Remodelling a minibinder against a RimJ/RimL family N-acetyltransferase

The target, a RimJ/RimL family protein N-acetyltransferase from Micrococcaceae, or possibly one domain of it: MLAVIERKTETMVGEVVLNDWHEENRSCGFRTLIGPEGRGKGLGTEATRMIIRYGLQSLGLHRISLEVYDFNPRARHVYEKVGFTHEGTGRDALWFEDRWVDVHYMSILDTDIFGGASSR

The starting binder, 66 residues long: MKLVKEIILTPEEFKKMLGGKRLPKFSEDPRVIIGLKLPPYRIDDKTYYNVLVFDDGEYKVRIYEV

Predicted starting complex, target first:
């Protein structure tokens, strides 16, 4: 569990997690949570970029993936800005606040950031 | 959560607190620090999180109160 700290306020504004590791596939999952005090400042985007580059470059991962639900368009926007590609939609994947909500599957590859020279 | 204390650690103290985990070395960012969040603990009905960071060339533990 990694903490996201804002320098200016010295506050812990969120968390990021790399999980669901598959060494044989050079892949993992990603989750983030940015609390109210960290929203609207671009901190989620910066933290996500830092972690994704660490995973793809320093850890040698090929692929990092995530799930984001329709009720969270802010997070989806962050992932799109970082360079995640939409892979598919799970229809009516969650019953939430008296409605069915879709889930979106997104991923980012080392070749998306560093160019097409990835070795397996 | 707000910072209540920051302690500069020696490399040996930092390594001991890591307990075999790794703190990633990230590119410097002018607005964001990423740290390793350790398990919470309680003192006198208050809950705390210790966060291990490497920042400004120093190993530190930052103590946050819930």
């Amino acid at each position: 569990m990694l903490a996201v700290i804002e320098r200016k306020t010295e506050t812990m504004v969120g968390e990021v997690v790399l999980n669901d590791w598959h060494e044989e596939n050079r892949s993992c999952g990603f989750r983030t949570l940015i609390g109210p005090e960290g929203r609207g400042k671009g901190l989620g985007t910066e933290a996500t970029r830092m972690i994704i580059r660490y995973g793809l470059q320093s850890l040698g991962l090929h692929r990092i993936s995530l799930e984001v639900y329709d009720f969270n368009p802010r997070a989806r926007h962050v992932y799109e800005k970082v360079g995640f590609t939409h892979e598919g939609t799970g229809r009516d994947a969650l019953w939430f606040e008296d409605r069915w909500v879709d889930v979106h599957y997104m991923s980012i590859l080392d070749t998306d950031i560093f160019g097409g020279a990835s070795s397996r | 959560m707000k910072l209540v204390k920051e302690i500069i650690l020696t490399p040996e103290e930092f390594k001991k607190m890591l307990g075999g985990k790794r703190l990633p070395k990230f590119s410097e960012d002018p607005r964001v620090i990423i740290g390793l969040k350790l398990p919470p603990y309680r003192i006198d009905d208050k809950t705390y999180y210790n966060v291990l960071v490497f920042d400004d060339g120093e190993y530190k533990v930052r103590i946050y109160e819930v």

The binder's second strand paired with the target's N-terminal strand, around target Ala3 and Ile5. On one side lay a target helix bearing Glu46, Met50 and Tyr54, and on the other a strand bearing Glu10 and Met12. Nothing here was measured: the structures were predicted, and every statement about binding was inferred from them. Each design made swaps in the best binder so far, called the template, and was compared with it.

The first design changed proline 24 to serine and leucine 36 to isoleucine. The loop proline had rested on target Tyr54, and the strand leucine on target Leu2. Computed binding went down sharply. Ser24 still met the tyrosine, but Ile36 only grazed the target's first residues. Poorer packing or a looser loop may have been responsible.

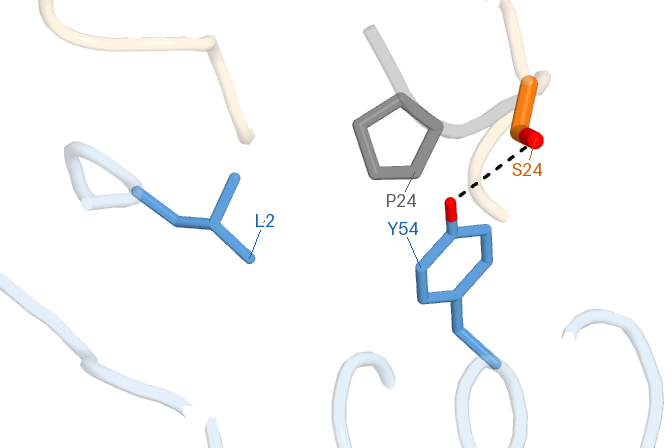
Proline 24 to serine near target Leu2 and Tyr54, with the old side chain gray, the new one orange and target residues blue. Dashes in these pictures mark polar contacts in a single prediction; the text follows the consensus of the predictions, so the two can differ.

The second design changed arginine 31 to histidine and isoleucine 33 to leucine. The arginine, in a loop, had formed a salt bridge with target Glu46 and reached target Lys41 and Leu43, while the isoleucine lay against target Ile5 and Arg7. This design came out ahead in the prediction and became the template. His31 hydrogen-bonded to the glutamate, and Leu33 kept its predecessor's contacts. A compact polar residue apparently could stand in for the salt bridge, though neither swap could be credited alone.

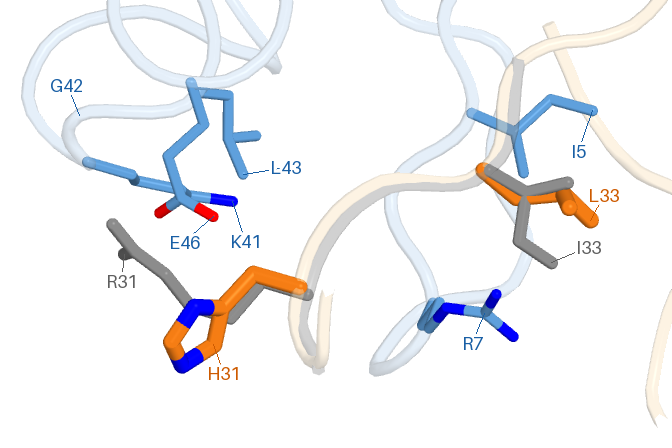
Arginine 31 to histidine and isoleucine 33 to leucine, with target Ile5, Arg7, Leu43 and Glu46.

Next came aspartate 29 to asparagine and glycine 35 to glutamine. The aspartate had touched target Arg7 and Met50, close to the like charge of target Glu46, and the glycine had paired with the backbone of target Ala3. The modelled interface deteriorated badly. Asn29 removed the charge conflict and Gln35 kept the pairing, but binder Leu33 lost its packing on target Ile5. A side chain in place of glycine may have crowded the paired strands.

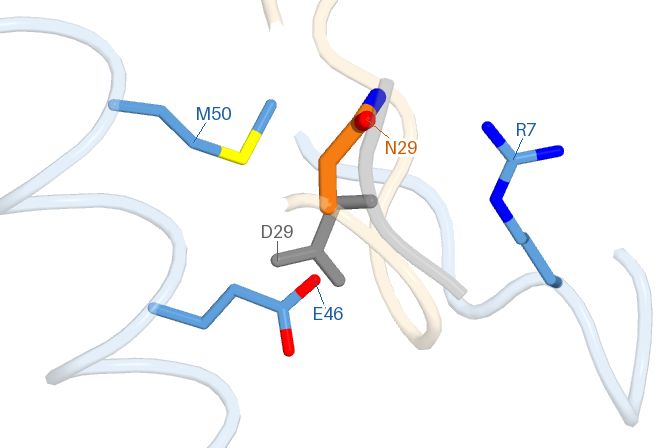
Aspartate 29 to asparagine, with target Arg7, Glu46 and Met50.

The fourth design combined methionine 1 to glutamate, proline 24 to threonine, valine 32 to isoleucine and tyrosine 64 to histidine. Binder Met1 and Tyr64 had both covered target Met12, Pro24 had met target Tyr54, and Val32 had nestled against the helix. The result was far inferior by the score. Ile32 preserved its contacts, but the other new residues made only glancing ones, suggesting that polar replacements covered these greasy surfaces poorly.

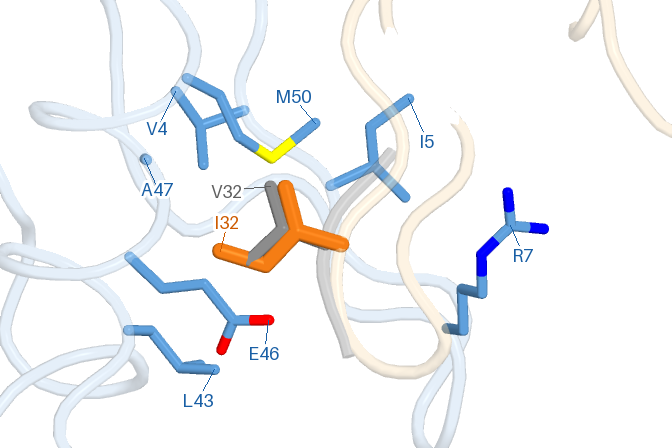
Valine 32 to isoleucine, with target Leu43, Glu46, Ala47 and Met50.

The fifth changed leucine 3 to lysine, phenylalanine 26 to tyrosine, leucine 33 to valine and arginine 62 to glutamine. Leu3 had packed on target Glu10, Phe26 on target Met50, Ile51 and Tyr54, and Leu33 on target Ile5 and Arg7, while Arg62 hardly reached the target. Computed binding held about level, and the template stayed. Lys3 gained a salt bridge and a backbone bond to the glutamate, perhaps offsetting the packing that Tyr26 and Val33 gave up.

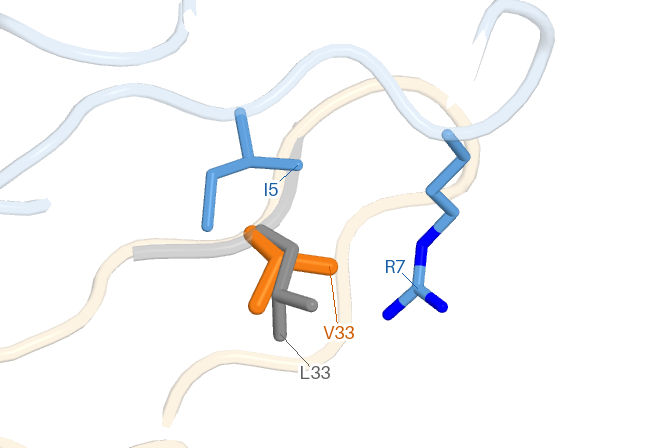
Leucine 33 to valine, with target Ile5 and Arg7.

The sixth carried methionine 1 to isoleucine, phenylalanine 26 to tyrosine, aspartate 29 to serine and aspartate 55 to glutamate. Binder Met1 had bonded to the backbone of target Met12, Phe26 had covered the helix, and both aspartates had engaged target Arg7. It came out behind in the prediction. Ser29 added a hydrogen bond to target Glu46 and Glu55 kept a salt bridge, but Ile1 lost the backbone bond and Tyr26 packed only on target Met50. Those losses probably outweighed the gain.

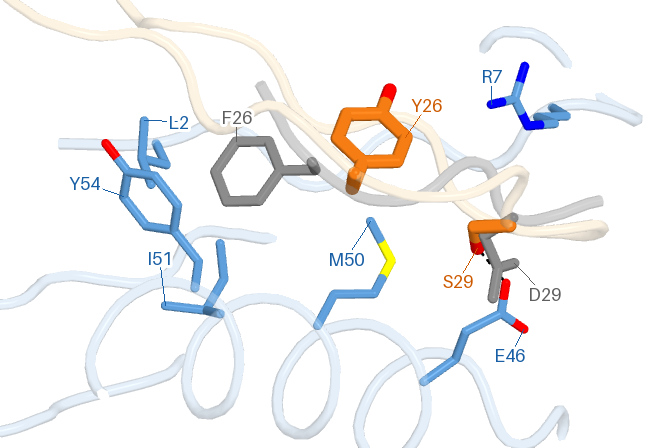
Aspartate 29 to serine and phenylalanine 26 to tyrosine, with target Arg7, Glu46, Met50, Ile51 and Tyr54.

Methionine 1 to alanine, isoleucine 34 to methionine and lysine 37 to methionine followed. Binder Met1 had rested on target Met12, and Ile34 on target Leu2, Val4 and Met50. Lys37, in the pairing strand, had touched target Met1 and Met12 and formed a salt bridge with target Glu15. The modelled interface improved, making this the template. Ala1 kept its backbone bond, binder Met34 gave up target Leu2, and binder Met37 exchanged the salt bridge for added packing on target Leu2 and Ala3. A flexible hydrophobic chain plausibly suited this nonpolar corner, although the swaps were not separated.

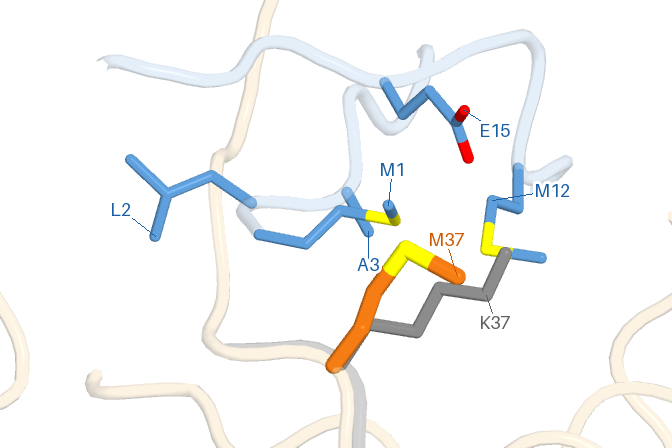
Lysine 37 to methionine, with target Met1, Leu2, Ala3, Met12 and Glu15.

The eighth design changed valine 32 to alanine, methionine 34 to valine, valine 53 to alanine and arginine 62 to histidine. The first two had packed around target Met50, whereas the others only brushed target Ile5. The set was predicted to destabilize the complex severely, and no reliable binding arrangement emerged. Shrinking several hydrophobic side chains at once may have hollowed out the interface or the binder itself.

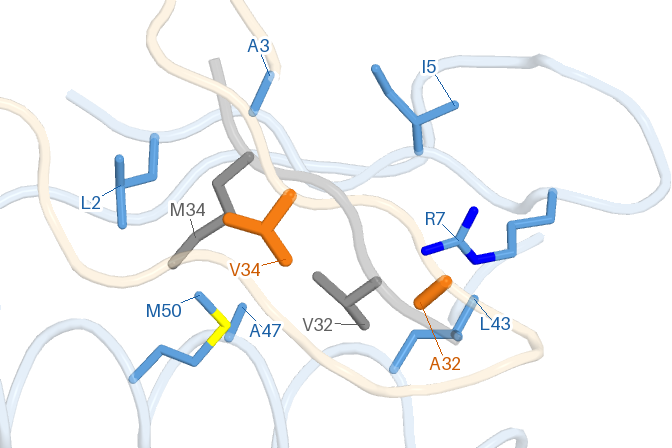
Valine 32 to alanine and methionine 34 to valine, with target Leu43, Ala47 and Met50.

In the fourth strand, the ninth design changed tyrosine 49 to lysine and aspartate 55 to valine. The tyrosine had leaned on target Met12, and the aspartate had paired with the charge of target Arg7. The design drew roughly even in the prediction and was not kept. Val55 lost its salt bridge while Lys49 formed one with target Glu15, so the effects may have cancelled.

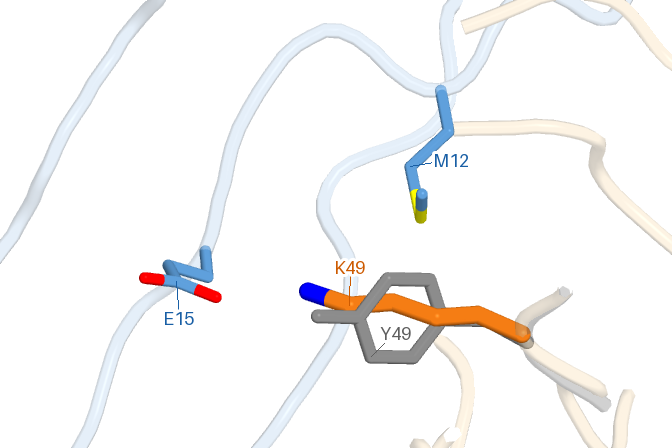
Tyrosine 49 to lysine, with target Met12 and Glu15.

The tenth restored three starting residues: histidine 31 to arginine, leucine 33 to isoleucine and methionine 37 to lysine. The outgoing residues had engaged target Glu46, target Ile5 and Arg7, and the target's N-terminal corner, respectively. Computed binding fell steeply, and the binder could not be placed with confidence. Only Ala1 and Met34 now distinguished it from the start, which suggested that the earlier gains needed at least one of the reversed swaps.

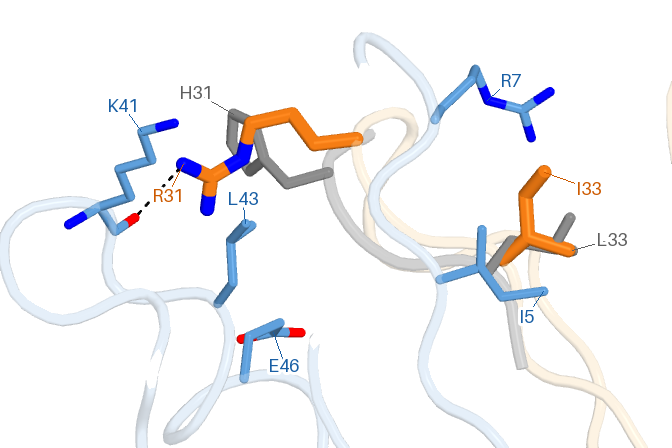
Histidine 31 to arginine and leucine 33 to isoleucine, with target Ile5, Arg7, Leu43 and Glu46.

The eleventh paired leucine 3 to lysine with histidine 31 to asparagine. The leucine had lain against target Glu10, and the histidine had hydrogen-bonded to target Glu46. It was about equal by the score, leaving the template in place. Asn31 reproduced the histidine's contacts, and Lys3 added a salt bridge to target Glu10. Such bridges often yield little when water competes for the charges.

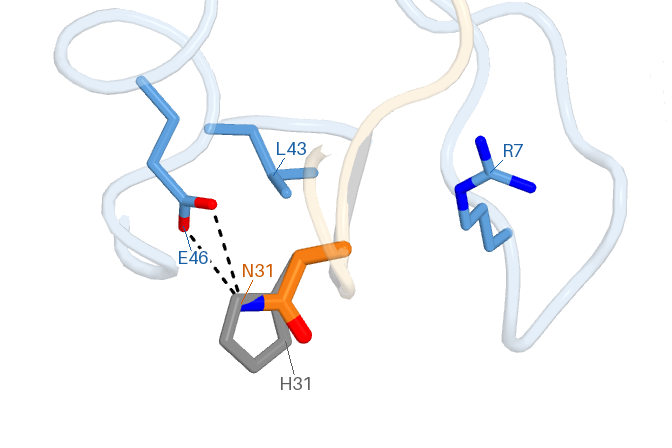
Histidine 31 to asparagine, with target Arg7, Leu43 and Glu46.

The twelfth changed valine 32 to alanine, leucine 33 to phenylalanine and methionine 37 to phenylalanine. All three belonged to the pairing strand, touching the target's helix, its Ile5 and Arg7, and its N-terminal corner in turn. The design came out far behind in the prediction, with no dependable placement on the target. The rigid rings may have fitted poorly, but Ala32, shared with the eighth design, was also a suspect.

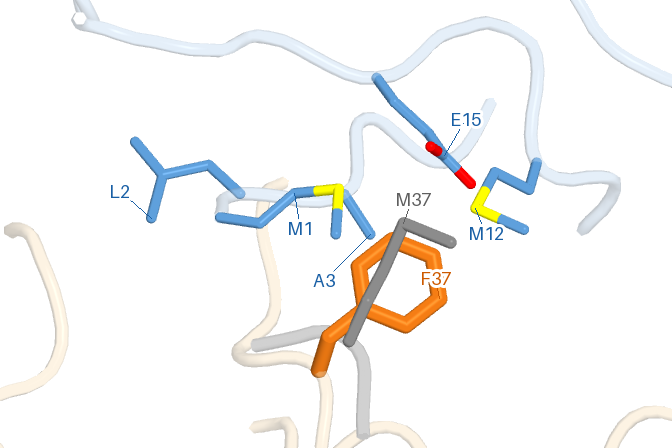
Methionine 37 to phenylalanine, with target Met1, Leu2, Ala3 and Met12.

The thirteenth repeated leucine 3 to lysine and histidine 31 to asparagine, adding serine 27 to proline and proline 30 to threonine. Leu3 and His31 had met target Glu10 and Glu46, while Ser27 had only skimmed target Met50, and Pro30 target Arg7. The combination was predicted to stabilize the complex and became the template. Thr30 hydrogen-bonded to target Arg7 through backbone and side chain and packed on target Met50, as binder Asp29 withdrew from the like charge of target Glu46. Since the repeated pair had been neutral alone, the gain probably required the loop reshaping by Pro27, Thr30 or both.

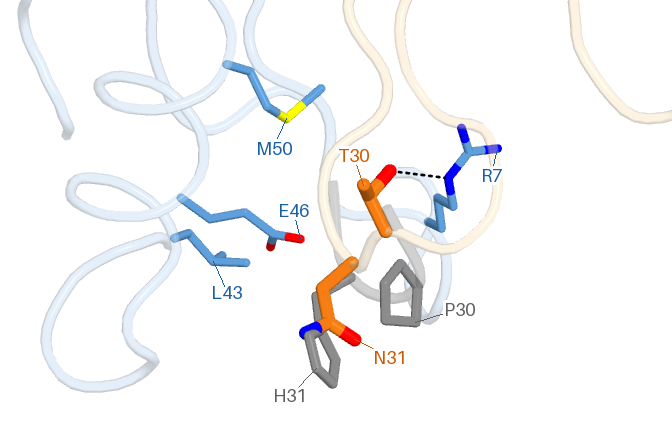
Histidine 31 to asparagine and proline 30 to threonine, with target Arg7, Glu46 and Met50.

The fourteenth combined arginine 22 to tryptophan, threonine 30 to aspartate, leucine 33 to phenylalanine and aspartate 55 to glutamine. Arg22 had just reached target Tyr54, and the other three had all contacted target Arg7. The modelled interface deteriorated greatly. Phe33 kept its contacts, but Trp22 found no lasting partner, and Asp30 and Gln55 scarcely met the arginine. Binder Pro24 and Phe26 also lost packing, suggesting that the loop had shifted.

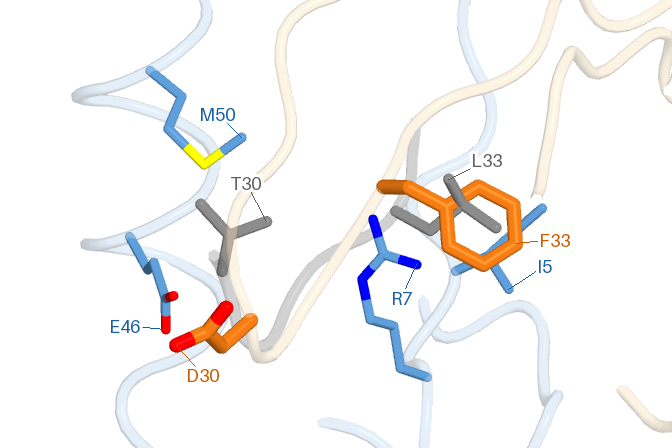
Leucine 33 to phenylalanine and threonine 30 to aspartate, with target Ile5, Arg7, Glu46 and Met50.

The fifteenth changed methionine 37 to histidine and tyrosine 64 to histidine. The methionine had covered target Met1, Leu2 and Ala3, and the tyrosine had packed on target Ile5 and Met12 while bonding to the backbone of target Glu10. Computed binding went down a long way. His37 held only target Met1, His64 made little contact, and binder Ala1 and Lys3 lost interactions too. Polar rings seemed poor substitutes on this largely hydrophobic flank.

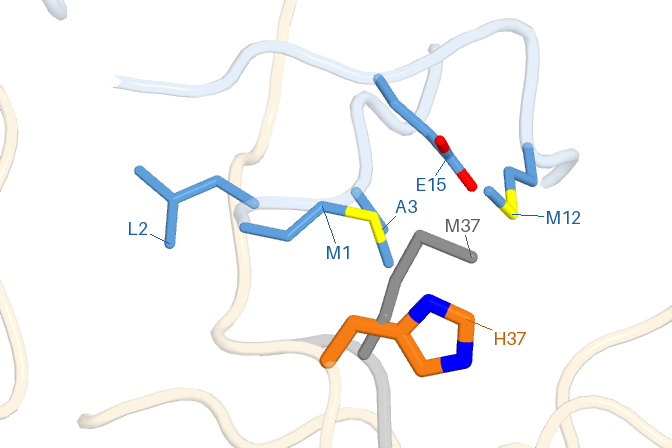
Methionine 37 to histidine, with target Met1, Leu2, Ala3 and Met12.

Another design made the swaps arginine 22 to tyrosine, glutamate 28 to methionine, asparagine 31 to histidine and arginine 62 to glutamate. The first two had been marginal contacts, Asn31 had bonded to target Arg7 and Glu46, and Arg62 now formed a salt bridge with target Glu10. It was markedly inferior by the score. Tyr22 packed on target Tyr54 and His31 kept the backbone bonds, but Glu62 lost the bridge. Placing an acid near the target's glutamate was a plausible cause.

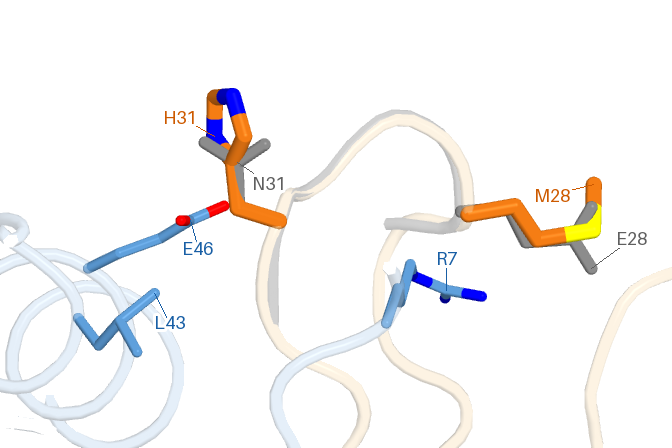
Asparagine 31 to histidine and glutamate 28 to methionine, with target Arg7, Leu43 and Glu46.

The seventeenth changed lysine 3 to proline and aspartate 55 to glutamate. These had formed salt bridges with target Glu10 and Arg7, respectively. Computed binding barely moved, and the template remained. Glu55 preserved its bridge, while Pro3 simply packed against the target's glutamate, again suggesting that charge at position 3 mattered little.

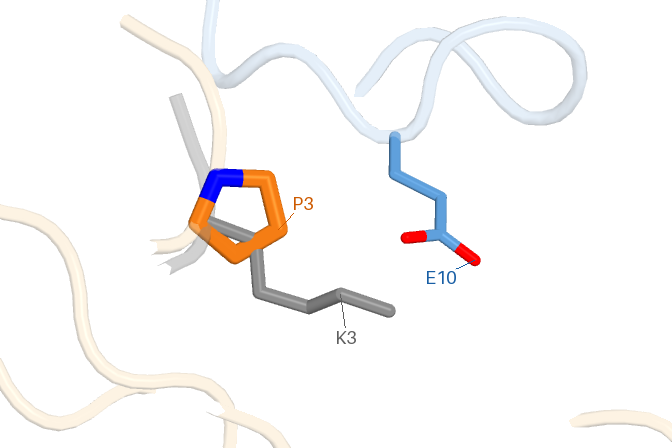
Lysine 3 to proline, with target Glu10.

The best design overall was the thirteenth, which retained swaps from the second and seventh. It came out far ahead of the start in the prediction, with a confidently modelled interface.

Its sequence: AKKVKEIILTPEEFKKMLGGKRLPKFPEDTNVLMGLMLPPYRIDDKTYYNVLVFDDGEYKVRIYEV

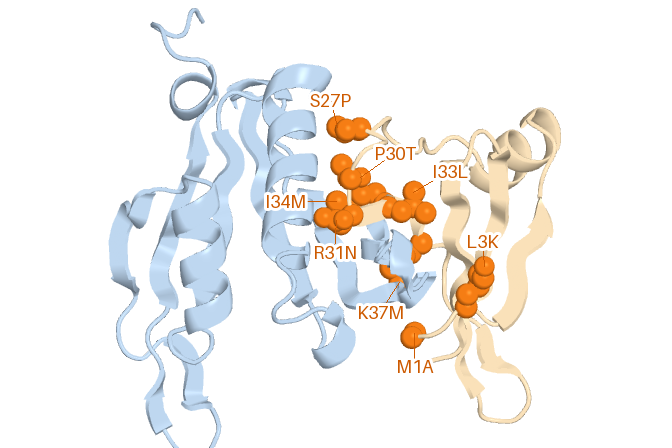
The whole final complex, with the target pale blue, the binder pale orange and side chains that differ from the start as orange spheres.

For this target, the predictions favored a binder strand paired along the target's N-terminal strand, with Leu33 over target Ile5, glycine at 35 and a flexible hydrophobic Met37 at the end. Binder Pro24, Phe26, Val32 and Met34 supplied nonpolar packing around target Met50 and Tyr54, while Tyr64 and a small Ala1 covered target Met12. Near target Arg7 and Glu46, the favored residues were compact and polar: threonine at 30, in a loop containing Pro27, and asparagine or, in earlier templates, histidine at 31. Salt bridges from positions 3 and 55 appeared replaceable.

The predictions disfavored designs that shrank Val32, put histidine at 37 or 64, put phenylalanine at 33, replaced Pro24 or Gly35, or introduced an acid at 1, 30 or 62. Because every swap came with others, these preferences were clues drawn from combinations.